# Editing a nanobody against an anti-sigma factor antagonist

The target, an anti-sigma factor antagonist from Pseudonocardiaceae: MDRPGVIRPANDRPRASRLSVDTREVDGAVVVEVTGEVDLDTAPRLREAIAVALAETAGGRCVLDLTTVGHLDSAGLTALVDATREAAAQQARLRIVVDANRPVIRPIEITGLNQVLHLYESVDEALDESATS

The starting nanobody: QVQLVESGGGLVQAGGSLRLSCAASGFTSGFRRMGWYRQAPGKQRELVAAIFSSGNTWYADFVKGRFTISRGNAKNTVYLQMNSLSVEDTAVYYCATRPRASNFATSPRYWGQGTQVTVSS

Structure prediction before any mutation:
């Protein structure tokens, strides 16, 4: 096991490089930016990132930006549903931004999960709504 | 430049306690989040606990109330109090931080060099 450090990335990254998750704070909200592929191997990292963001906002606005996701399979859909349920259990709403991103919209539409997930066309739209109490 | 200095690792018997410390320097606006990760041999690095600038905290499920993350009196210092340690907690523990950035900017995550925690039965 290689030691991690600032000089050399600590990872052997074929699966981790397939998903990138970054977060930023905007006016008391947390935006989780997701790039790459969400599948069985990467979904646990996405779920953790969302759980951490929900804890950071503590009932405030949490926005999940999927506009640069290139692949979303059934494991990814399950992760989104589970994260939405966890947010609701904390009396919050996970606000999911898809825009015109077909790799994300298509599987959501095919499964009918657009009736369960709280979908938005842009981060700005998702940020304009009041927090769920 | 951002630097993280970790301390407090070592060898401890099962059931014992350790307190890890992390001092971060090199950024002017404080931290947005600081956290502790761990990596056991042959396993992926995993987040243990995080503390945010607001004072809110997050803990992984495996912590089970045994660890407490806290902010120290010194600016940009955090601690991880680890109680009721078991052999399964043996790992290299890394401090990580994301400094606060200007609005709408993503700040990079910075890592320490790690400190070994070894729990003997």
């Amino acid at each position: 096991m290689d030691r991690p450090g600032v000089i050399r990335p600590a990872n052997d990254r074929p699966r981790a490089s397939r998903l990138s998750v970054d977060t930023r704070e905007v006016d008391g909200a947390v935006v989780v930016e997701v790039t790459g592929e969400v599948d069985l191997d990467t979904a646990p990292r996405l779920r953790e990132a969302i759980a951490v963001a929900l804890a950071e906002t503590a009932g405030g606005r949490c926005v999940l930006d999927l506009t640069t996701v290139g692949h979303l399979d059934s494991a990814g859909l399950t992760a989104l549903v589970d994260a939405t349920r966890e947010a609701a259990a904390q009396q919050a709403r996970l606000r999911i931004v898809v825009d015109a991103n077909r790799p994300v919209i298509r599987p959501i539409e095919i499964t009918g999960l657009n009736q369960v997930l709280h979908l938005y066309e842009s981060v700005d739209e998702a940020l304009d709504e009041s927090a769920t109490s | 430049q951002v630097q993280l200095v970790e301390s407090g690792g070592g060898l401890v018997q099962a059931g014992g306690s350790l307190r890890l410390s992390c001092a971060a320097s090199g950024f002017t606006s404080g931290f947005r989040r600081m956290g502790w990760y761990r990596q056991a041999p042959g396993k992926q690095r995993e987040l243990v606990a995080a503390i945010f600038s607001s004072g809110n905290t997050w803990y992984a499920d495996f912590v089970k109330g045994r660890f407490t993350i806290s902010r120290g009196n010194a600016k940009n210092t955090v601690y991880l109090q680890m109680n009721s340690l078991s052999v399964e907690d043996t790992a290299v523990y890394y401090c990580a931080t994301r400094p606060r950035a200007s609005n709408f900017a993503t700040s990079p995550r910075y890592w320490g060099q790690g400190t070994q925690v070894t729990v003997s039965s």

The site spans a target helix bearing Glu48, Val52, Ala55 and Glu56, and a strand that includes Asp22 through Val26. The binder's Phe52 and Trp58, in CDR2, rest against the helix. Its Arg32, in CDR1, reaches both target Thr23 and Glu56. In CDR3, Arg98 and Arg100 form salt bridges with target Asp22 and Glu25, while Phe104 lies against target Val26.

Numbering runs sequentially along each chain. All structures and effects on binding come from computation rather than experiment. Each variant is compared with its parent, the best design up to that point.

## N56H

What happens when histidine replaces Asn56 in CDR2?

Predicted affinity is far lower. The asparagine only grazes target Ala55, Glu56 and Ala58, yet the variant has no reliable placement on the target. A bulkier ring may fit poorly at the end of the helix, though such light contacts do not explain the loss. The starting design remains the parent.

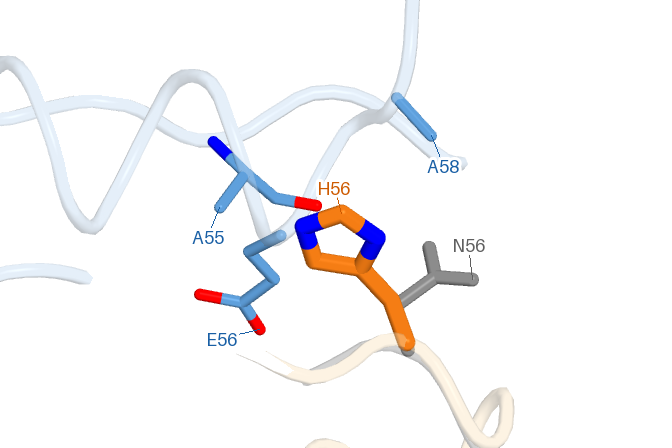
N56H laid onto the parent's pose near target Ala55, Glu56 and Ala58, with the old side chain gray, the new one orange and target residues blue. In every panel, a dashed line is a polar contact in that particular model; the discussion ignores those that don't recur across predictions.

## F52G

How does the binder fare with glycine in place of its Phe52?

It is much less likely to bind, by the model. The phenyl ring covers target Val52, Ala55 and Glu56, and without it no convincing complex forms. Glycine presumably leaves this partly nonpolar patch uncovered, and the edit is dropped.

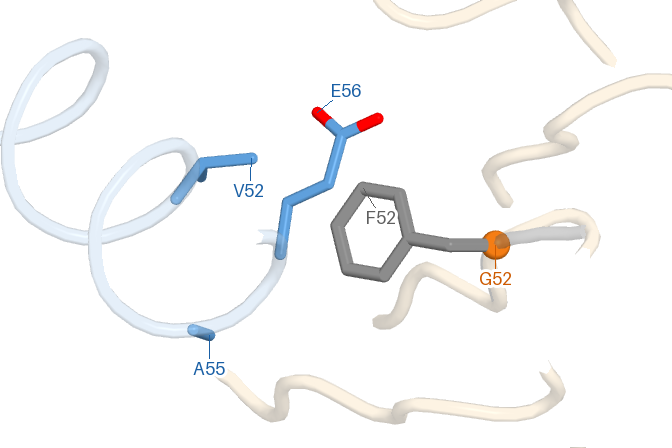
F52G on the parent's pose, with target Val52, Ala55 and Glu56.

## N103D+F104G

What follows when Asn103 and Phe104 in CDR3 become aspartate and glycine?

The pair is predicted to strengthen binding, and this variant becomes the parent. Position 103 moves from brushing target Glu25 to brushing Arg24. Position 104 trades ring contact with target Val26 for a backbone-to-backbone hydrogen bond with Glu25.

As the binder shifts, its Arg32 leaves target Thr23 and gains a salt bridge with Glu25, while its Thr106 hydrogen-bonds to Thr23. Glycine's flexibility may help the loop meet the strand, but neither edit can be credited alone.

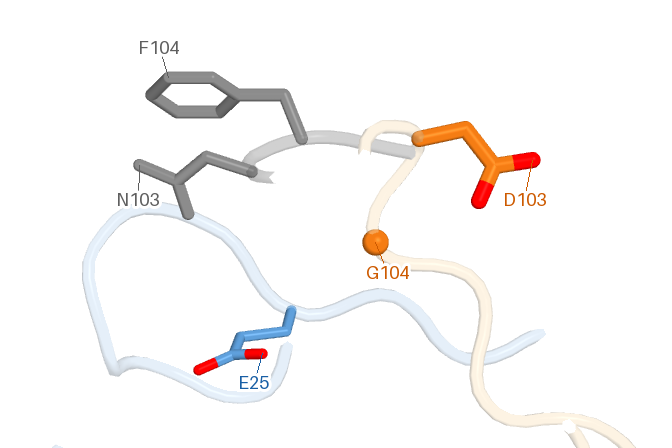
N103D+F104G near target Glu25, with the old binder laid onto the new pose.

## F52N

Does asparagine suit binder position 52?

The edit is predicted to be very damaging, so it is not kept. The parent's ring sits on target Val52, Ala55 and Glu56, whereas the variant finds no dependable position. A short polar amide is probably a poor cover for valine and alanine.

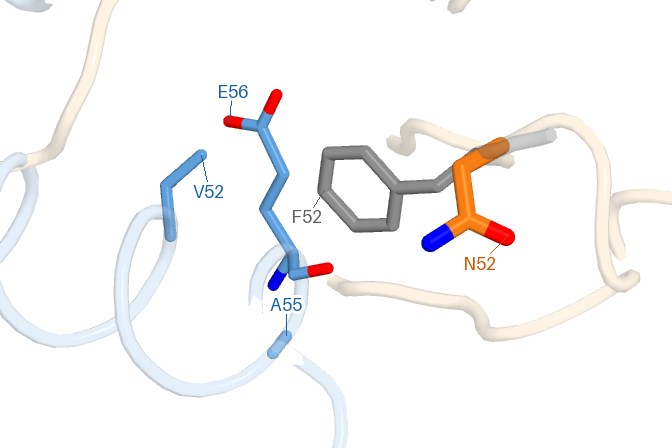
F52N on the parent's pose, beside target Val52, Ala55 and Glu56.

## F52Y

What does turning the binder's Phe52 into tyrosine do?

It is predicted to destabilize the complex severely, and the parent stands. Tyrosine retains the ring that meets target Val52, Ala55 and Glu56, yet the bound arrangement becomes uncertain. The added hydroxyl may lack room or a hydrogen-bond partner.

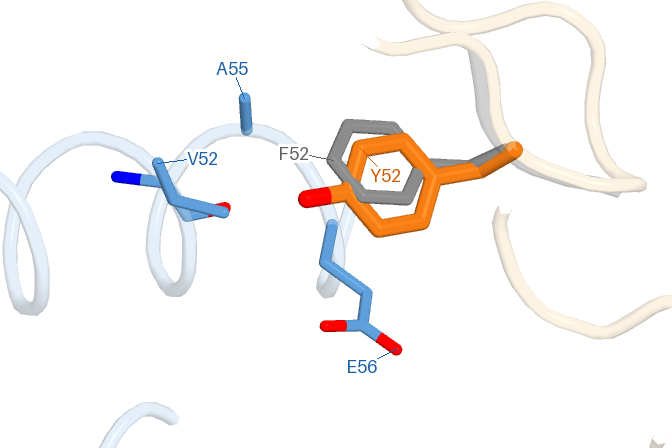
F52Y on the parent's pose, with target Val52, Ala55 and Glu56.

## R32D+F52W

How do aspartate at binder position 32 and tryptophan at 52 work together?

Predicted affinity falls steeply, and neither edit is carried forward. In the parent, Arg32 forms salt bridges with target Glu25 and Glu56 while Phe52 covers the helix. The variant cannot be placed with confidence. Repulsion between acids and an oversized ring are both plausible causes.

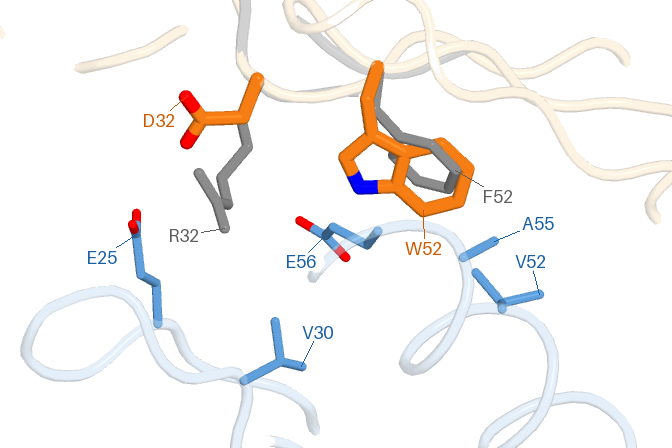
R32D+F52W on the parent's pose, with target Glu25, Val30, Val52, Ala55 and Glu56.

## D103Y

What is the effect of tyrosine in place of Asp103 in CDR3?

By the model, binding becomes far less likely, so aspartate stays. Asp103 makes only glancing contact with target Arg24, which does not explain why the variant lacks a settled pose. One possibility is that a small polar residue here supports the loop's shape.

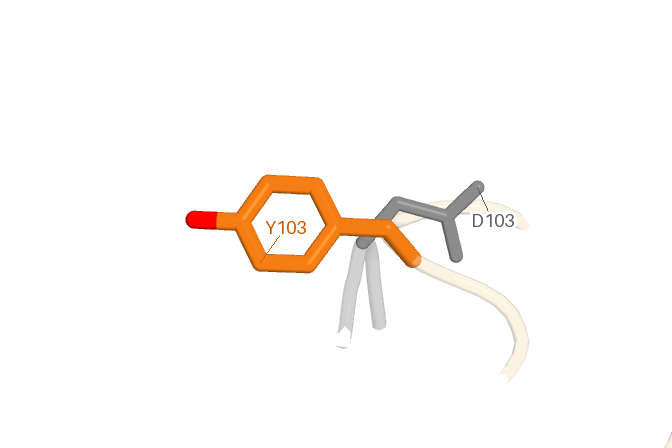
D103Y on the parent's pose, with no target residue close enough to be drawn.

## F52R

How does arginine perform at binder position 52?

It is predicted to weaken binding greatly and is discarded. Phenylalanine's contacts with target Val52, Ala55 and Glu56 give way to an ill-defined interface. Arginine could in principle pair with that glutamate, but its long, charged side chain seems to suit the nonpolar neighbors poorly.

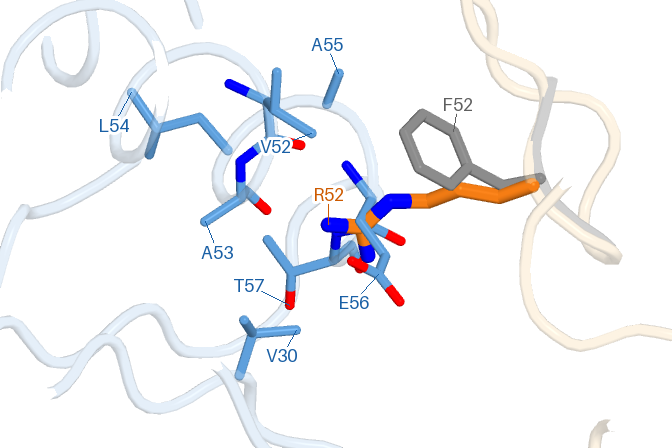
F52R on the parent's pose, with target Val30 and Val52 through Thr57.

## F52L+A105G

What if the binder takes leucine at 52 and glycine at 105, in CDR3?

The combination is predicted to be strongly damaging, leaving the parent unchanged. Phe52 lies against the target helix and Ala105 skims target Thr23 and Arg24, but the variant has no trustworthy pose. Leucine may not match a flat ring, or a second adjacent glycine may loosen CDR3 too much.

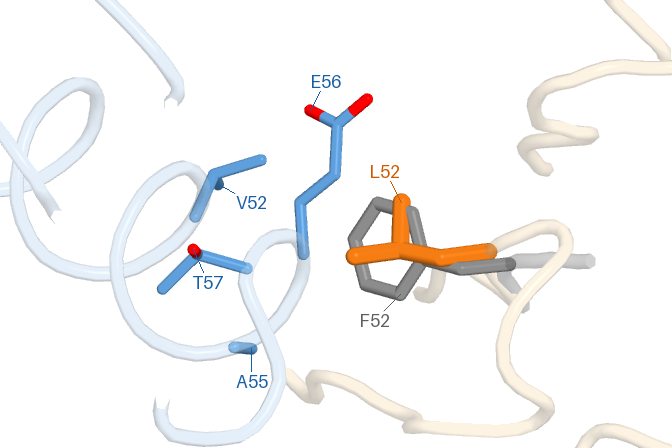
The F52L edit on the parent's pose, with target Val52, Ala55, Glu56 and Thr57.

## F52Y+W58Y

How does CDR2 fare with tyrosines at both 52 and 58?

Predicted affinity is much lower, and both edits are dropped. The parent's Trp58 covers target Glu48, Val52 and Ala55 alongside its Phe52, while the variant's placement is unclear. Since F52Y alone brings a large predicted loss, this says little about W58Y.

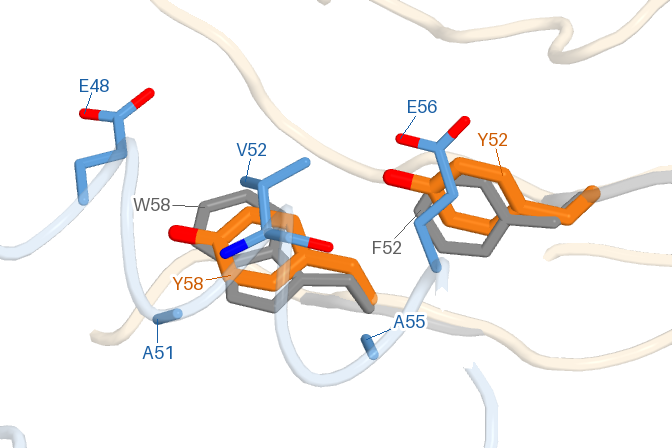
F52Y+W58Y on the parent's pose, with target Glu48, Ala51, Val52, Ala55 and Glu56.

## R32G+R33Y

What comes of changing the adjacent CDR1 arginines to glycine and tyrosine?

The edits are predicted to weaken binding and are not kept. The salt bridges from Arg32 to target Glu25 and Glu56, and from Arg33 to Glu56, disappear. The binder adopts a different pose, in which Gly32 scarcely reaches target Glu56 and Tyr33 leans against it. Lost charge pairing is a likely cause, though each edit's share is unknown.

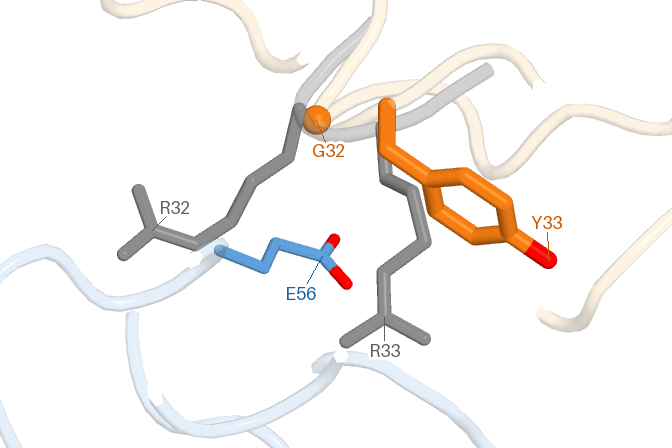
R32G+R33Y near target Glu56, with the old binder laid onto the new pose.

## R109D

What does reversing the charge of Arg109 in CDR3 do?

Predicted affinity is far higher, making this variant the parent. Neither residue at 109 holds a lasting contact with the target, so direct contacts do not explain the gain.

The binder shifts, and its Arg32 again nestles against target Thr23, hydrogen-bonding to the side chain and backbone. Meanwhile Arg32 loses its salt bridge to target Glu25, Arg33 its bridge to target Glu56, and Thr106 its bond to target Thr23. The edit may act indirectly, through loop shape or longer-range electrostatics.

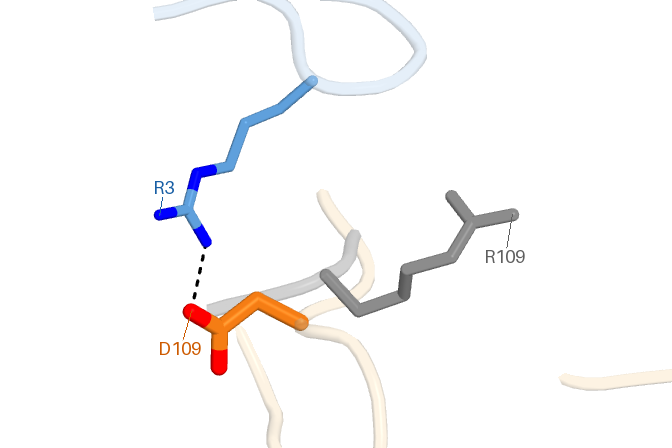
R109D, shown with target Arg3.

## F52Y with Asp109 in place

How does tyrosine at binder position 52 fare in this parent?

The variant is far less likely to bind, by the model, so phenylalanine stays. The parent's ring still meets target Val52, Ala55 and Glu56, and tyrosine again leaves the pose unresolved. The same result in both backgrounds suggests a local problem with the hydroxyl.

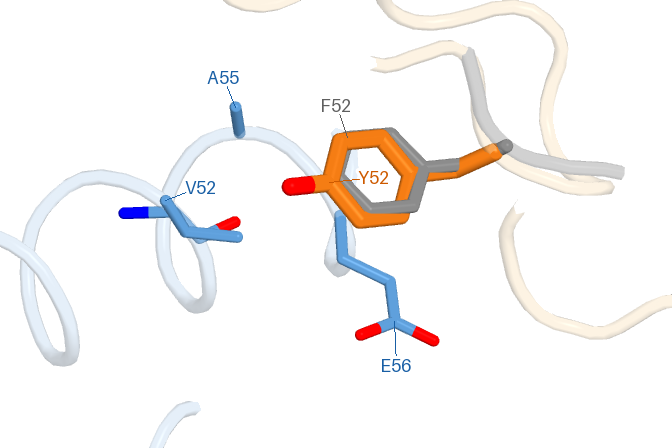
F52Y on the parent's pose, next to target Val52, Ala55 and Glu56.

## G104N

What happens when Gly104 in CDR3 becomes asparagine?

The edit is predicted to destabilize the complex, and glycine is retained. In a shifted pose, Asn104 keeps the backbone bond with target Glu25, adds a hydrogen bond to Arg24 and touches Val26. Added contacts do not account for a loss. Perhaps glycine adopts the required backbone shape more easily.

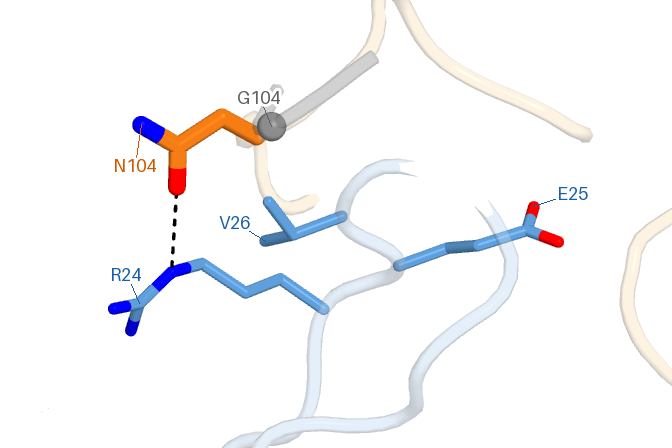
G104N, shown with target Arg24, Glu25 and Val26.

## F52R+R98V

What results from arginine at binder position 52 together with valine at 98?

Binding is predicted to weaken sharply, and the parent stands. Its Phe52 covers the target helix, while its Arg98 pairs with target Asp22 and hydrogen-bonds to Thr23. The variant has no credible bound arrangement. Valine cannot make those polar contacts, but F52R alone is already predicted to be very damaging, so the cost of R98V is unclear.

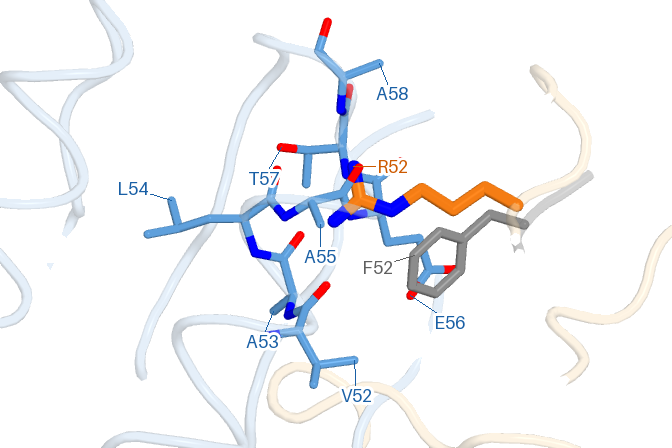
F52R on the parent's pose, with target Val52 through Ala58.

## What the predictions favor

The best design carries N103D+F104G+R109D and has far higher predicted affinity than the start: QVQLVESGGGLVQAGGSLRLSCAASGFTSGFRRMGWYRQAPGKQRELVAAIFSSGNTWYADFVKGRFTISRGNAKNTVYLQMNSLSVEDTAVYYCATRPRASDGATSPDYWGQGTQVTVSS

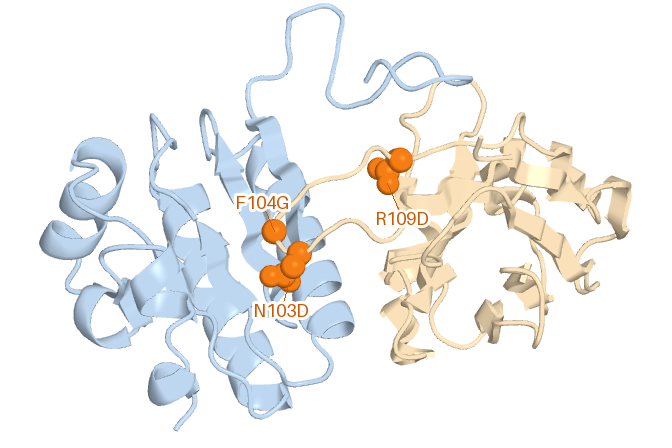
The whole final complex, with the target pale blue, the binder pale orange and side chains that differ from the start as orange spheres.

Against the target helix, the predictions favor an unmodified phenyl ring at binder position 52. Beside it, Trp58 covers the same face and Asn56 hydrogen-bonds to the backbone of target Ala55. The target's Glu56, Asp22 and Glu25 are met by binder Arg32, Arg98 and Arg100, respectively, although no variant isolates these arginines or Trp58.

Along the strand, the favored CDR3 has small residues. Gly104 pairs with the backbone of target Glu25, while Asp103 touches target Val26 and hydrogen-bonds to the backbone of Asp27. At binder position 109, aspartate is preferred to arginine despite making no steady contact.

The predictions argue against smaller, polar or charged replacements for Phe52, even tyrosine, and against removing both CDR1 arginines. They also disfavor histidine at 56, tyrosine at 103 and asparagine at 104.